Minibinder design against a polymerase beta nucleotidyltransferase domain

The target is a polymerase beta nucleotidyltransferase domain-containing protein from Actinomycetota.

Target sequence: MNQEAIETQVDVLSGRLAALARRYSLLAVYVFGSRATEIAERVGVGSGGEAAASTVASDVDIGVQPDWKRRLSAAERVELTLALESELGVPRVDLVVLPEVNPFLAAEVVRGELLFARDQIEESELQLYYLRRAGDLAPFFREHWRDVVGSEL

The site centres on a helix displaying Ala74, Val78, Thr81 and Leu82 among charged residues, beside a strand carrying Arg92 and Asp94. Nothing here has been assayed: structures and binding effects alike are computed.

The first lead is a 68-residue minibinder: SREEELQAALEVFRKKKPEAKSVRQEGNRYIFRIDTKDEAKAREIAESFLRAYLGPAAGKAEIEVILQ

Co-folded model of the target and the binder:
């Protein structure tokens, strides 16, 4: 198959990621963790050469939000993980499915770099949702910590 | 079922990592048979599967690898 195409999203990594995201009905895809800036630059959302890249072959942390009506089976999560490794050209992707993780990890994910959004307004509401969940639970963890320590009643 | 999901996920994984011959779950413990003599590689393959299958909870799982 000839790859000499007009300038389309299929000709760039971001376009291939968007196609993958649509196949799994993803609202948003984030990269977070130590390689976030490096991977975001490679996807083409910034100018090349600006990232302070890690030279260590560490895992790439990817977070995804499926459409709220869409549930990814365990087999689909494995398939998506492998597809992301192939598209990003990295040996290992650690995939986080946002609705399935604790609110503090979810907040960390959405504070990362945005690689794909199905809809910009929807993605903005998604970030607010996860950041608010983490904020609402922080006082509960402080009370639990105080109870566990025992001295502050 | 939980067991059916585990086996379906392994079959998808095996398309790219055919060395992963089997997995079974005993509570929090996952026992793999992996067709390699390299123990470090075998453990890496098992960990890669569990990270994809369990996500962040993989860090709490116990792994046993049987080399074949």
């Amino acid at each position: 198959m000839n790859q000499e195409a007009i300038e389309t999203q299929v000709d760039v990594l971001s376009g291939r990621l968007a196609a993958l995201a649509r196949r799994y009905s993803l609202l948003a895809v984030y990269v977070f963790g130590s390689r976030a800036t490096e991977i975001a630059e490679r996807v083409g959302v910034g100018s090349g050469g600006e990232a302070a890249a890690s030279t260590v072959a560490s895992d790439v942390d990817i977070g995804v939000q499926p459409d709220w009506k869409r549930r990814l089976s365990a087999a689909e999560r494995v398939e998506l993980t492998l597809a992301l490794e192939s598209e990003l050209g990295v040996p290992r992707v650690d995939l986080v499915v946002l609705p399935e993780v604790n609110p503090f990890l979810a907040a960390e994910v959405v504070r990362g770099e945005l690689l794909f959004a199905r809809d910009q307004i929807e993605e903005s509401e998604l970030q607010l949702y996860y950041l608010r969940r983490a904020g609402d639970l922080a006082p509960f963890f402080r009370e639990h910590w105080r109870d566990v320590v025992g001295s502050e009643l | 079922s939980r067991e059916e999901e585990l086996q379906a996920a392994l079959e998808v994984f095996r398309k790219k990592k055919p060395e992963a011959k089997s997995v079974r779950q005993e509570g929090n413990r996952y026992i793999f048979r992996i067709d390699t003599k390299d123990e470090a590689k075998a453990r890496e393959i098992a960990e890669s599967f569990l990270r994809a299958y369990l996500g962040p909870a993989a860090g709490k799982a116990e792994i046993e690898v049987i080399l074949q």

Its first helix lays Val12, Phe13 and Lys16 along target Val78, Glu79 and Leu82. From its second helix, Ala52 and Tyr53 meet the same target helix, while Arg51 forms salt bridges to target Asp59 and Asp94. All mutations below are in the binder.

With Asp38 to Ser, binding is expected to stay about level with the current lead. Neither side chain holds a contact with the target, so this loop charge appears dispensable. The lead is unchanged.

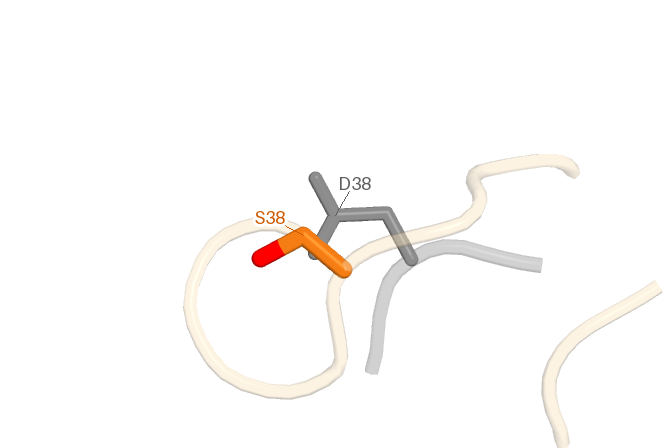
Asp38 to Ser, with no target residue in range; close-ups show the old side chain in gray, the new in orange and target residues in blue. Each close-up shows one of several predicted models, with close polar atoms joined by dashes; the description keeps to bonds found in a majority of the models.

For Gly55 to Val with Pro56 to Val, the prediction is little change. Val55 settles against target Glu100, replacing a glancing contact with Leu95, while position 56 gives up its light touch on Leu95, Val96, Val101 and Leu105. Gain and loss may cancel, and neither mutation is kept.

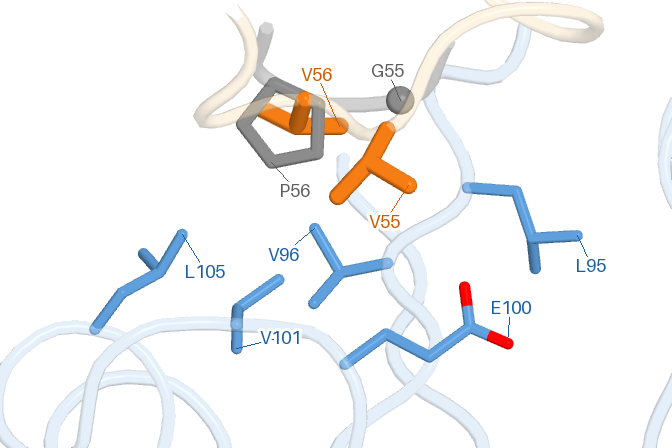
Gly55 to Val and Pro56 to Val, with target Leu95, Val96, Glu100, Val101 and Leu105.

Arg2 to Pro with Leu10 to Phe improves predicted binding. Neither position in the first helix engages the target before or after, so contacts do not explain it. Proline can suit a helix start and phenylalanine may fill out the binder's core, but their effects cannot be separated. This mutant becomes the current lead.

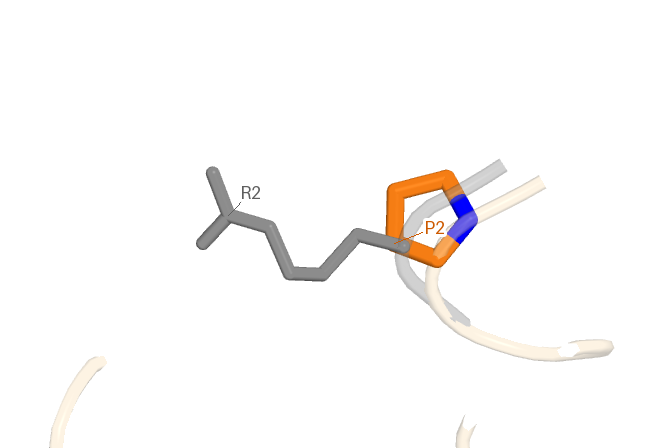
Arg2 to Pro, with no target residue close enough to draw.

Upon Phe10 to Leu and Ile34 to Phe, the complex is predicted to form far less readily, and no reliable pose emerges. Neither residue contacts the target in the lead. Since the starting design docks with Leu10, crowding by the ring at 34, in the second strand, is a plausible but untested cause. Both are dropped.

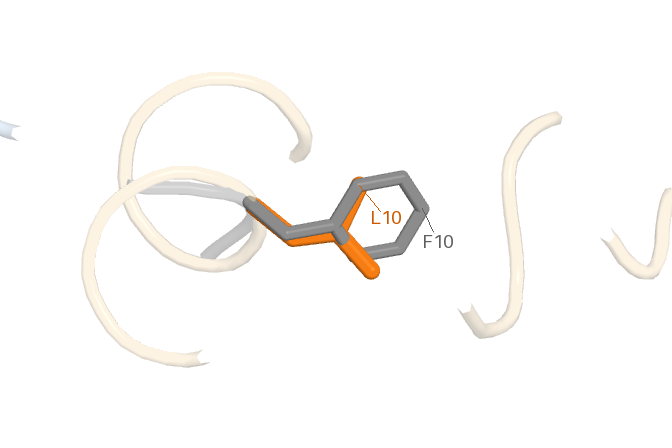
Phe10 to Leu, with no target residue nearby.

With Lys17 to Ser and Pro56 to Ala, binding is expected to fall sharply. Loop position 17 stays clear of the target, while Ala56 loses the proline's packing against target Val101. Valine at 56 was tolerated alongside Val55, so that lost contact may not be the whole explanation. The lead stands.

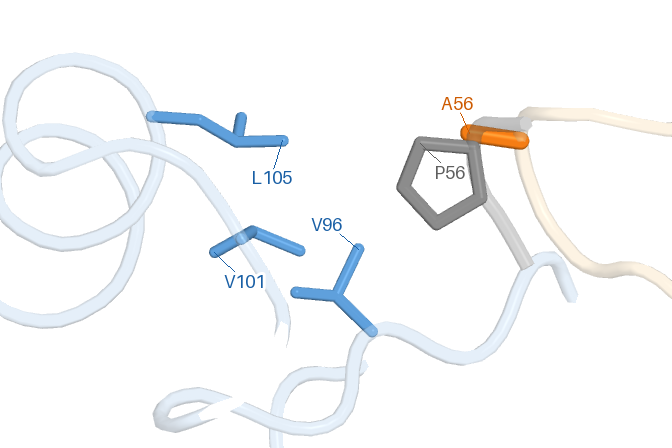
Pro56 to Ala, with target Val96, Val101 and Leu105.

The prediction for Ala9 to His with Glu44 to Pro is a large loss. The binder docks differently: Ala9 sat against target Ala74 and Ala75, whereas His9 meets Arg132. Histidine may be too big for the original spot, and proline may distort the second helix, although position 44 has no lasting target contact. Neither is retained.

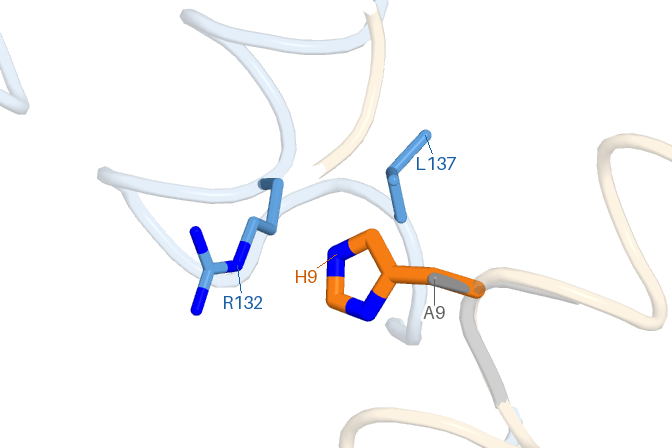
Ala9 to His, with the lead overlaid on the mutant's pose and target Arg132 and Leu137 drawn.

Asp35 to Asn does essentially nothing to modelled binding. This second-strand position stays off the target with or without its charge, and the lead keeps Asp35.

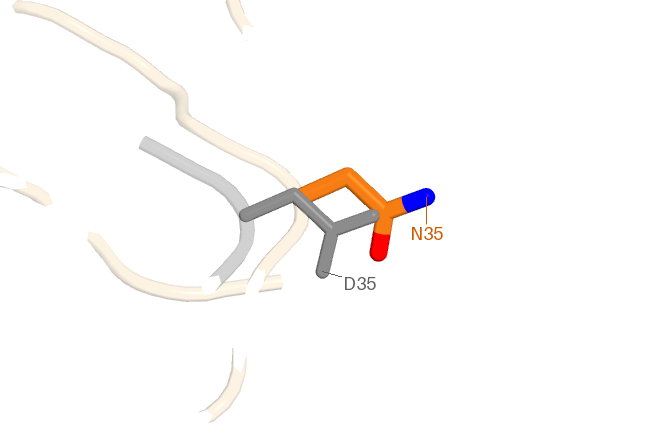
Asp35 to Asn, with no target residue in range.

Upon Glu5 to Thr and Leu54 to Tyr, the complex is expected to form much less readily, with no trustworthy pose. In the lead, Glu5 rests on target Ala74 and Leu54 has no stable target contact. Threonine is a poorer helix former, and tyrosine might disrupt packing within the binder; either could be responsible. Both are discarded.

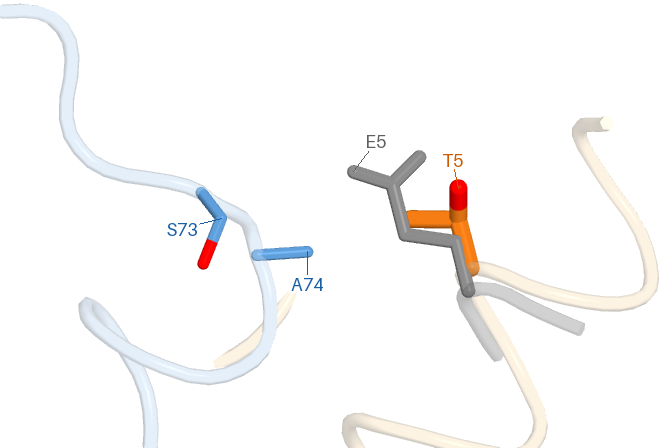
Glu5 to Thr, with target Ser73 and Ala74.

With Leu54 to Val alone, predicted binding drops steeply. Valine grazes target Arg77, so no contact is lost at this position. Given the tyrosine mutant too, leucine's shape may be needed to support the end of the second helix, next to Ala52 and Tyr53. Leu54 stays.

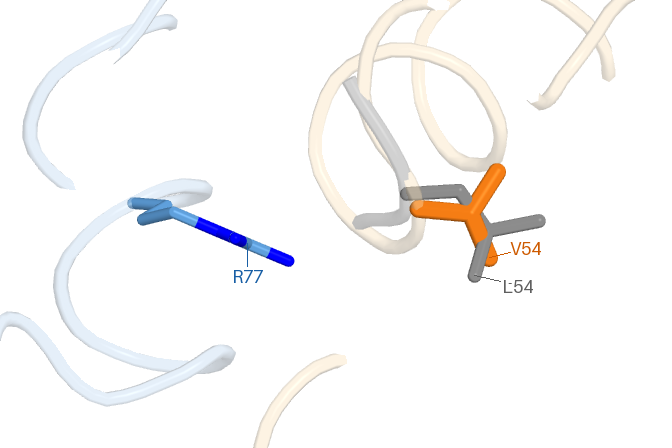
Leu54 to Val, with target Arg77.

Asp38 to Ser, now made on the lead carrying Pro2 and Phe10, again gives a prediction of about no change. The loop residue remains away from the target, and the mutation is not adopted.

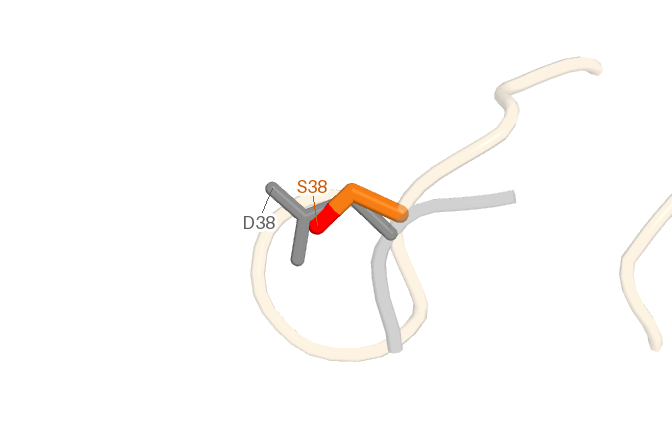
Asp38 to Ser, with no target residue close by.

Glu64 to Arg leaves computed binding much as it is. Neither residue engages the target from the third strand, which probably explains why a charge reversal passes unnoticed. The lead is retained.

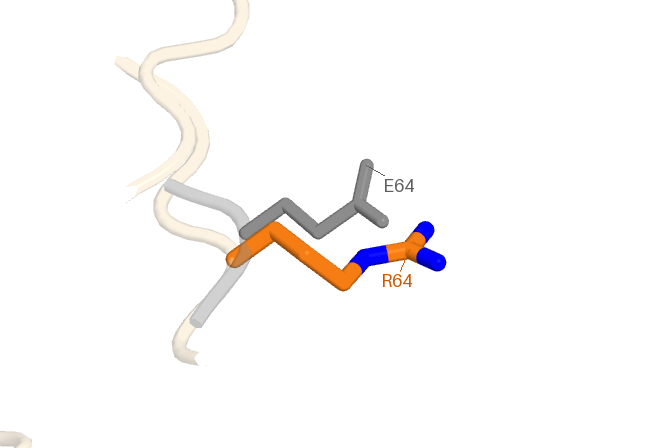
Glu64 to Arg, with no target residue near enough to show.

Upon Tyr53 to Gln, the complex is predicted to form far less readily, and the binder cannot be placed with confidence. Tyr53 packs against target Ala74 and makes a backbone hydrogen bond with Arg77. Glutamine can also hydrogen bond, but lacks the broad, rigid ring that presumably seats this part of the binder. Tyr53 stays.

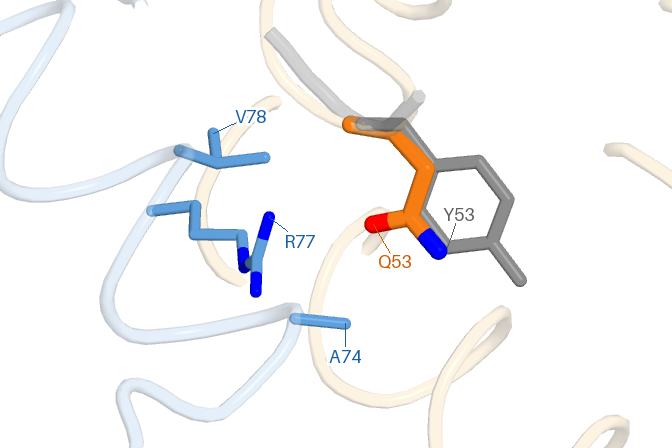
Tyr53 to Gln, with target Ala74, Arg77 and Val78.

With Lys17 to Asn, binding is expected to decrease greatly. Asparagine brushes target Leu82, where lysine made no lasting contact, and binder Arg51 stops packing against target Asp94. Together with the serine mutant, this suggests that short polar side chains suit this loop poorly. The mutation is dropped.

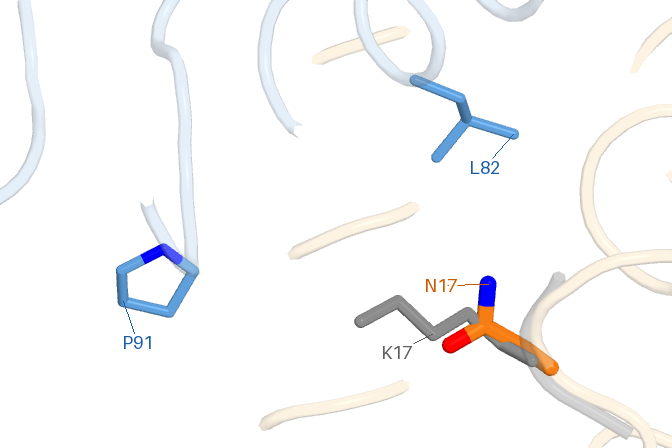
Lys17 to Asn, with target Leu82 and Pro91.

For Lys17 to Tyr, the prediction is a large gain. Tyrosine lightly touches target Leu82 and Pro91, and the neighbouring binder Lys16 acquires a salt bridge to target Glu85. A large ring may suit this nonpolar edge better than lysine, serine or asparagine, though its contact is so light that part of the benefit probably comes from positioning Lys16. This mutant becomes the current lead.

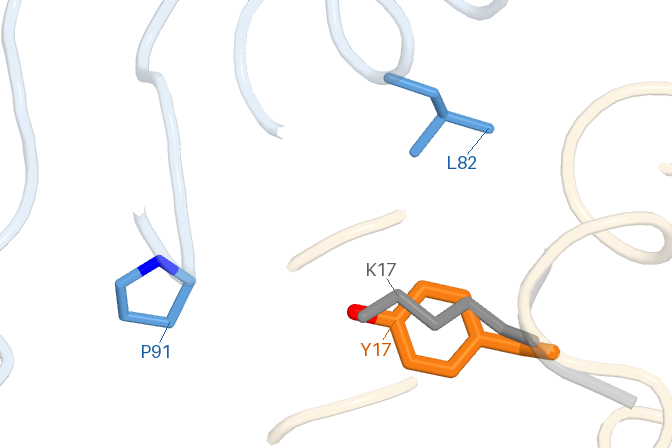
Lys17 to Tyr, with target Leu82 and Pro91.

Ala9 to Leu greatly reduces predicted binding and leaves no dependable pose. Alanine's methyl group fits against target Ala74, where the two helices probably run too close to admit leucine. The histidine mutant is consistent with the same size limit. Ala9 stays.

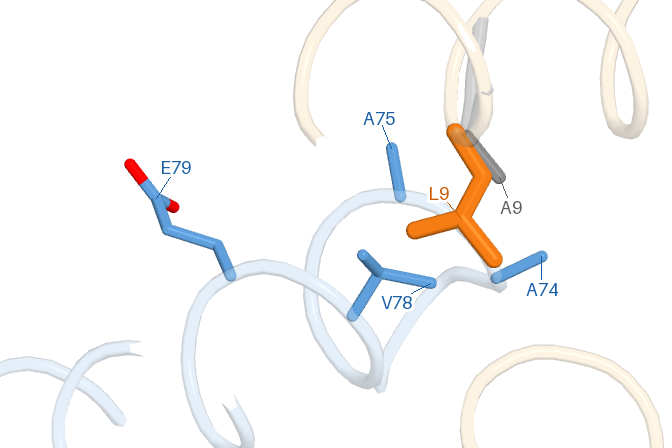
Ala9 to Leu, overlaid on the lead's pose, with target Ala74, Ala75, Val78 and Glu79.

Upon Glu5 to Gly and Glu44 to Leu, the modelled complex forms much less readily. Position 5 skims target Ala74 and position 44 skims Arg92 both before and after, so contacts offer little explanation. Glycine may loosen the first helix, or removing negative charge near Arg92 may matter. Neither is kept.

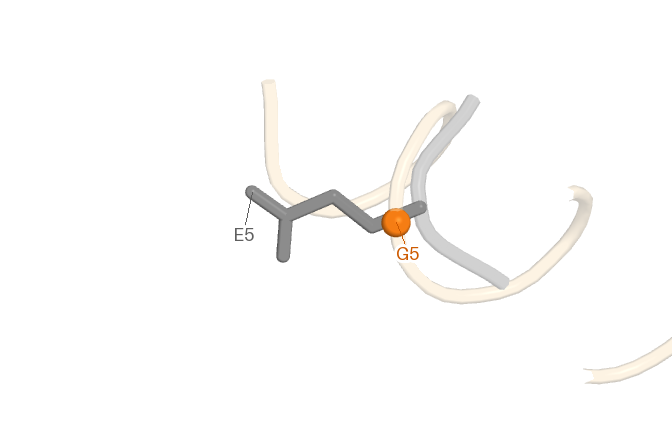
Glu5 to Gly, with no target residue drawn.

With Arg14 to Lys and Lys16 to Ala, binding is expected to weaken substantially. Position 14 stays off the target. Ala16 still packs against target Leu82 but cannot form the salt bridge to Glu85, the likelier cause, though the two mutations are not tested apart. The lead is unchanged.

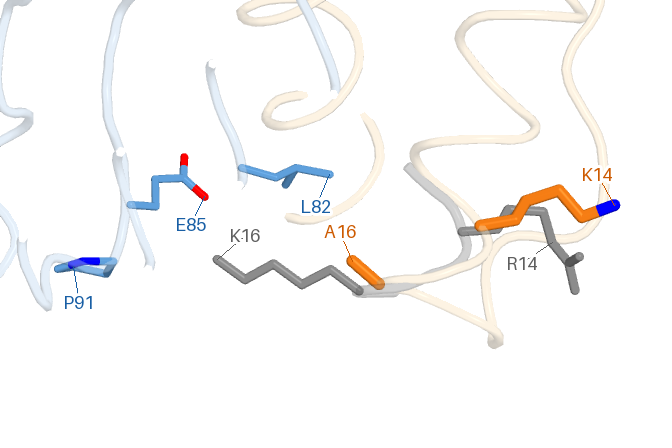
Arg14 to Lys and Lys16 to Ala, with target Leu82, Glu85 and Pro91.

The best design overall carries Arg2 to Pro, Leu10 to Phe and Lys17 to Tyr. It is predicted to bind far better than the start, with a confidently modelled interface.

Final sequence: SPEEELQAAFEVFRKKYPEAKSVRQEGNRYIFRIDTKDEAKAREIAESFLRAYLGPAAGKAEIEVILQ

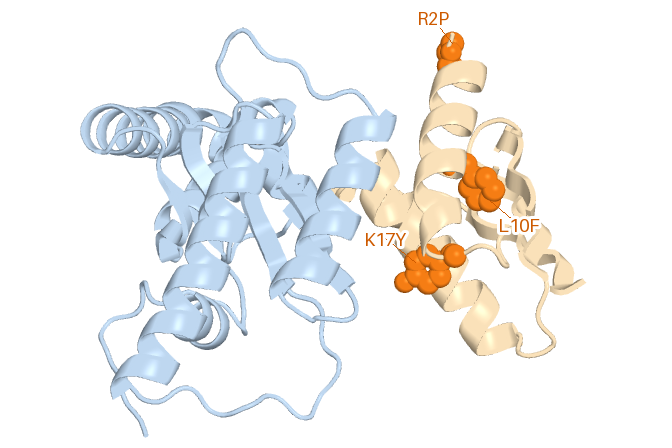
The whole final complex, with the target pale blue, the binder pale orange and side chains that differ from the start as orange spheres.

The predictions favor a close, largely nonpolar fit along the target helix: a small residue at binder position 9 and an aromatic ring at 53 against target Ala74, with binder Val12, Phe13 and Ala52 gathered around target Val78. Near target Leu82, they favor lysine at binder position 16, reaching Glu85, and tyrosine beside it at 17. Binder Ser48 hydrogen bonds to target Arg92, Arg51 pairs with target Asp94 despite lying near Arg92's like charge, and Pro56 rests on target Val101 and Leu105, though none of these three binder residues is mutated alone.

The predictions argue against bulk at binder position 9, short polar residues at 17, losing the ring at 53 and replacing Leu54. Helix-weakening residues at 5 and 44 are suspect on evidence from paired mutations only, while the charge changes at 35, 38 and 64 appear to matter little.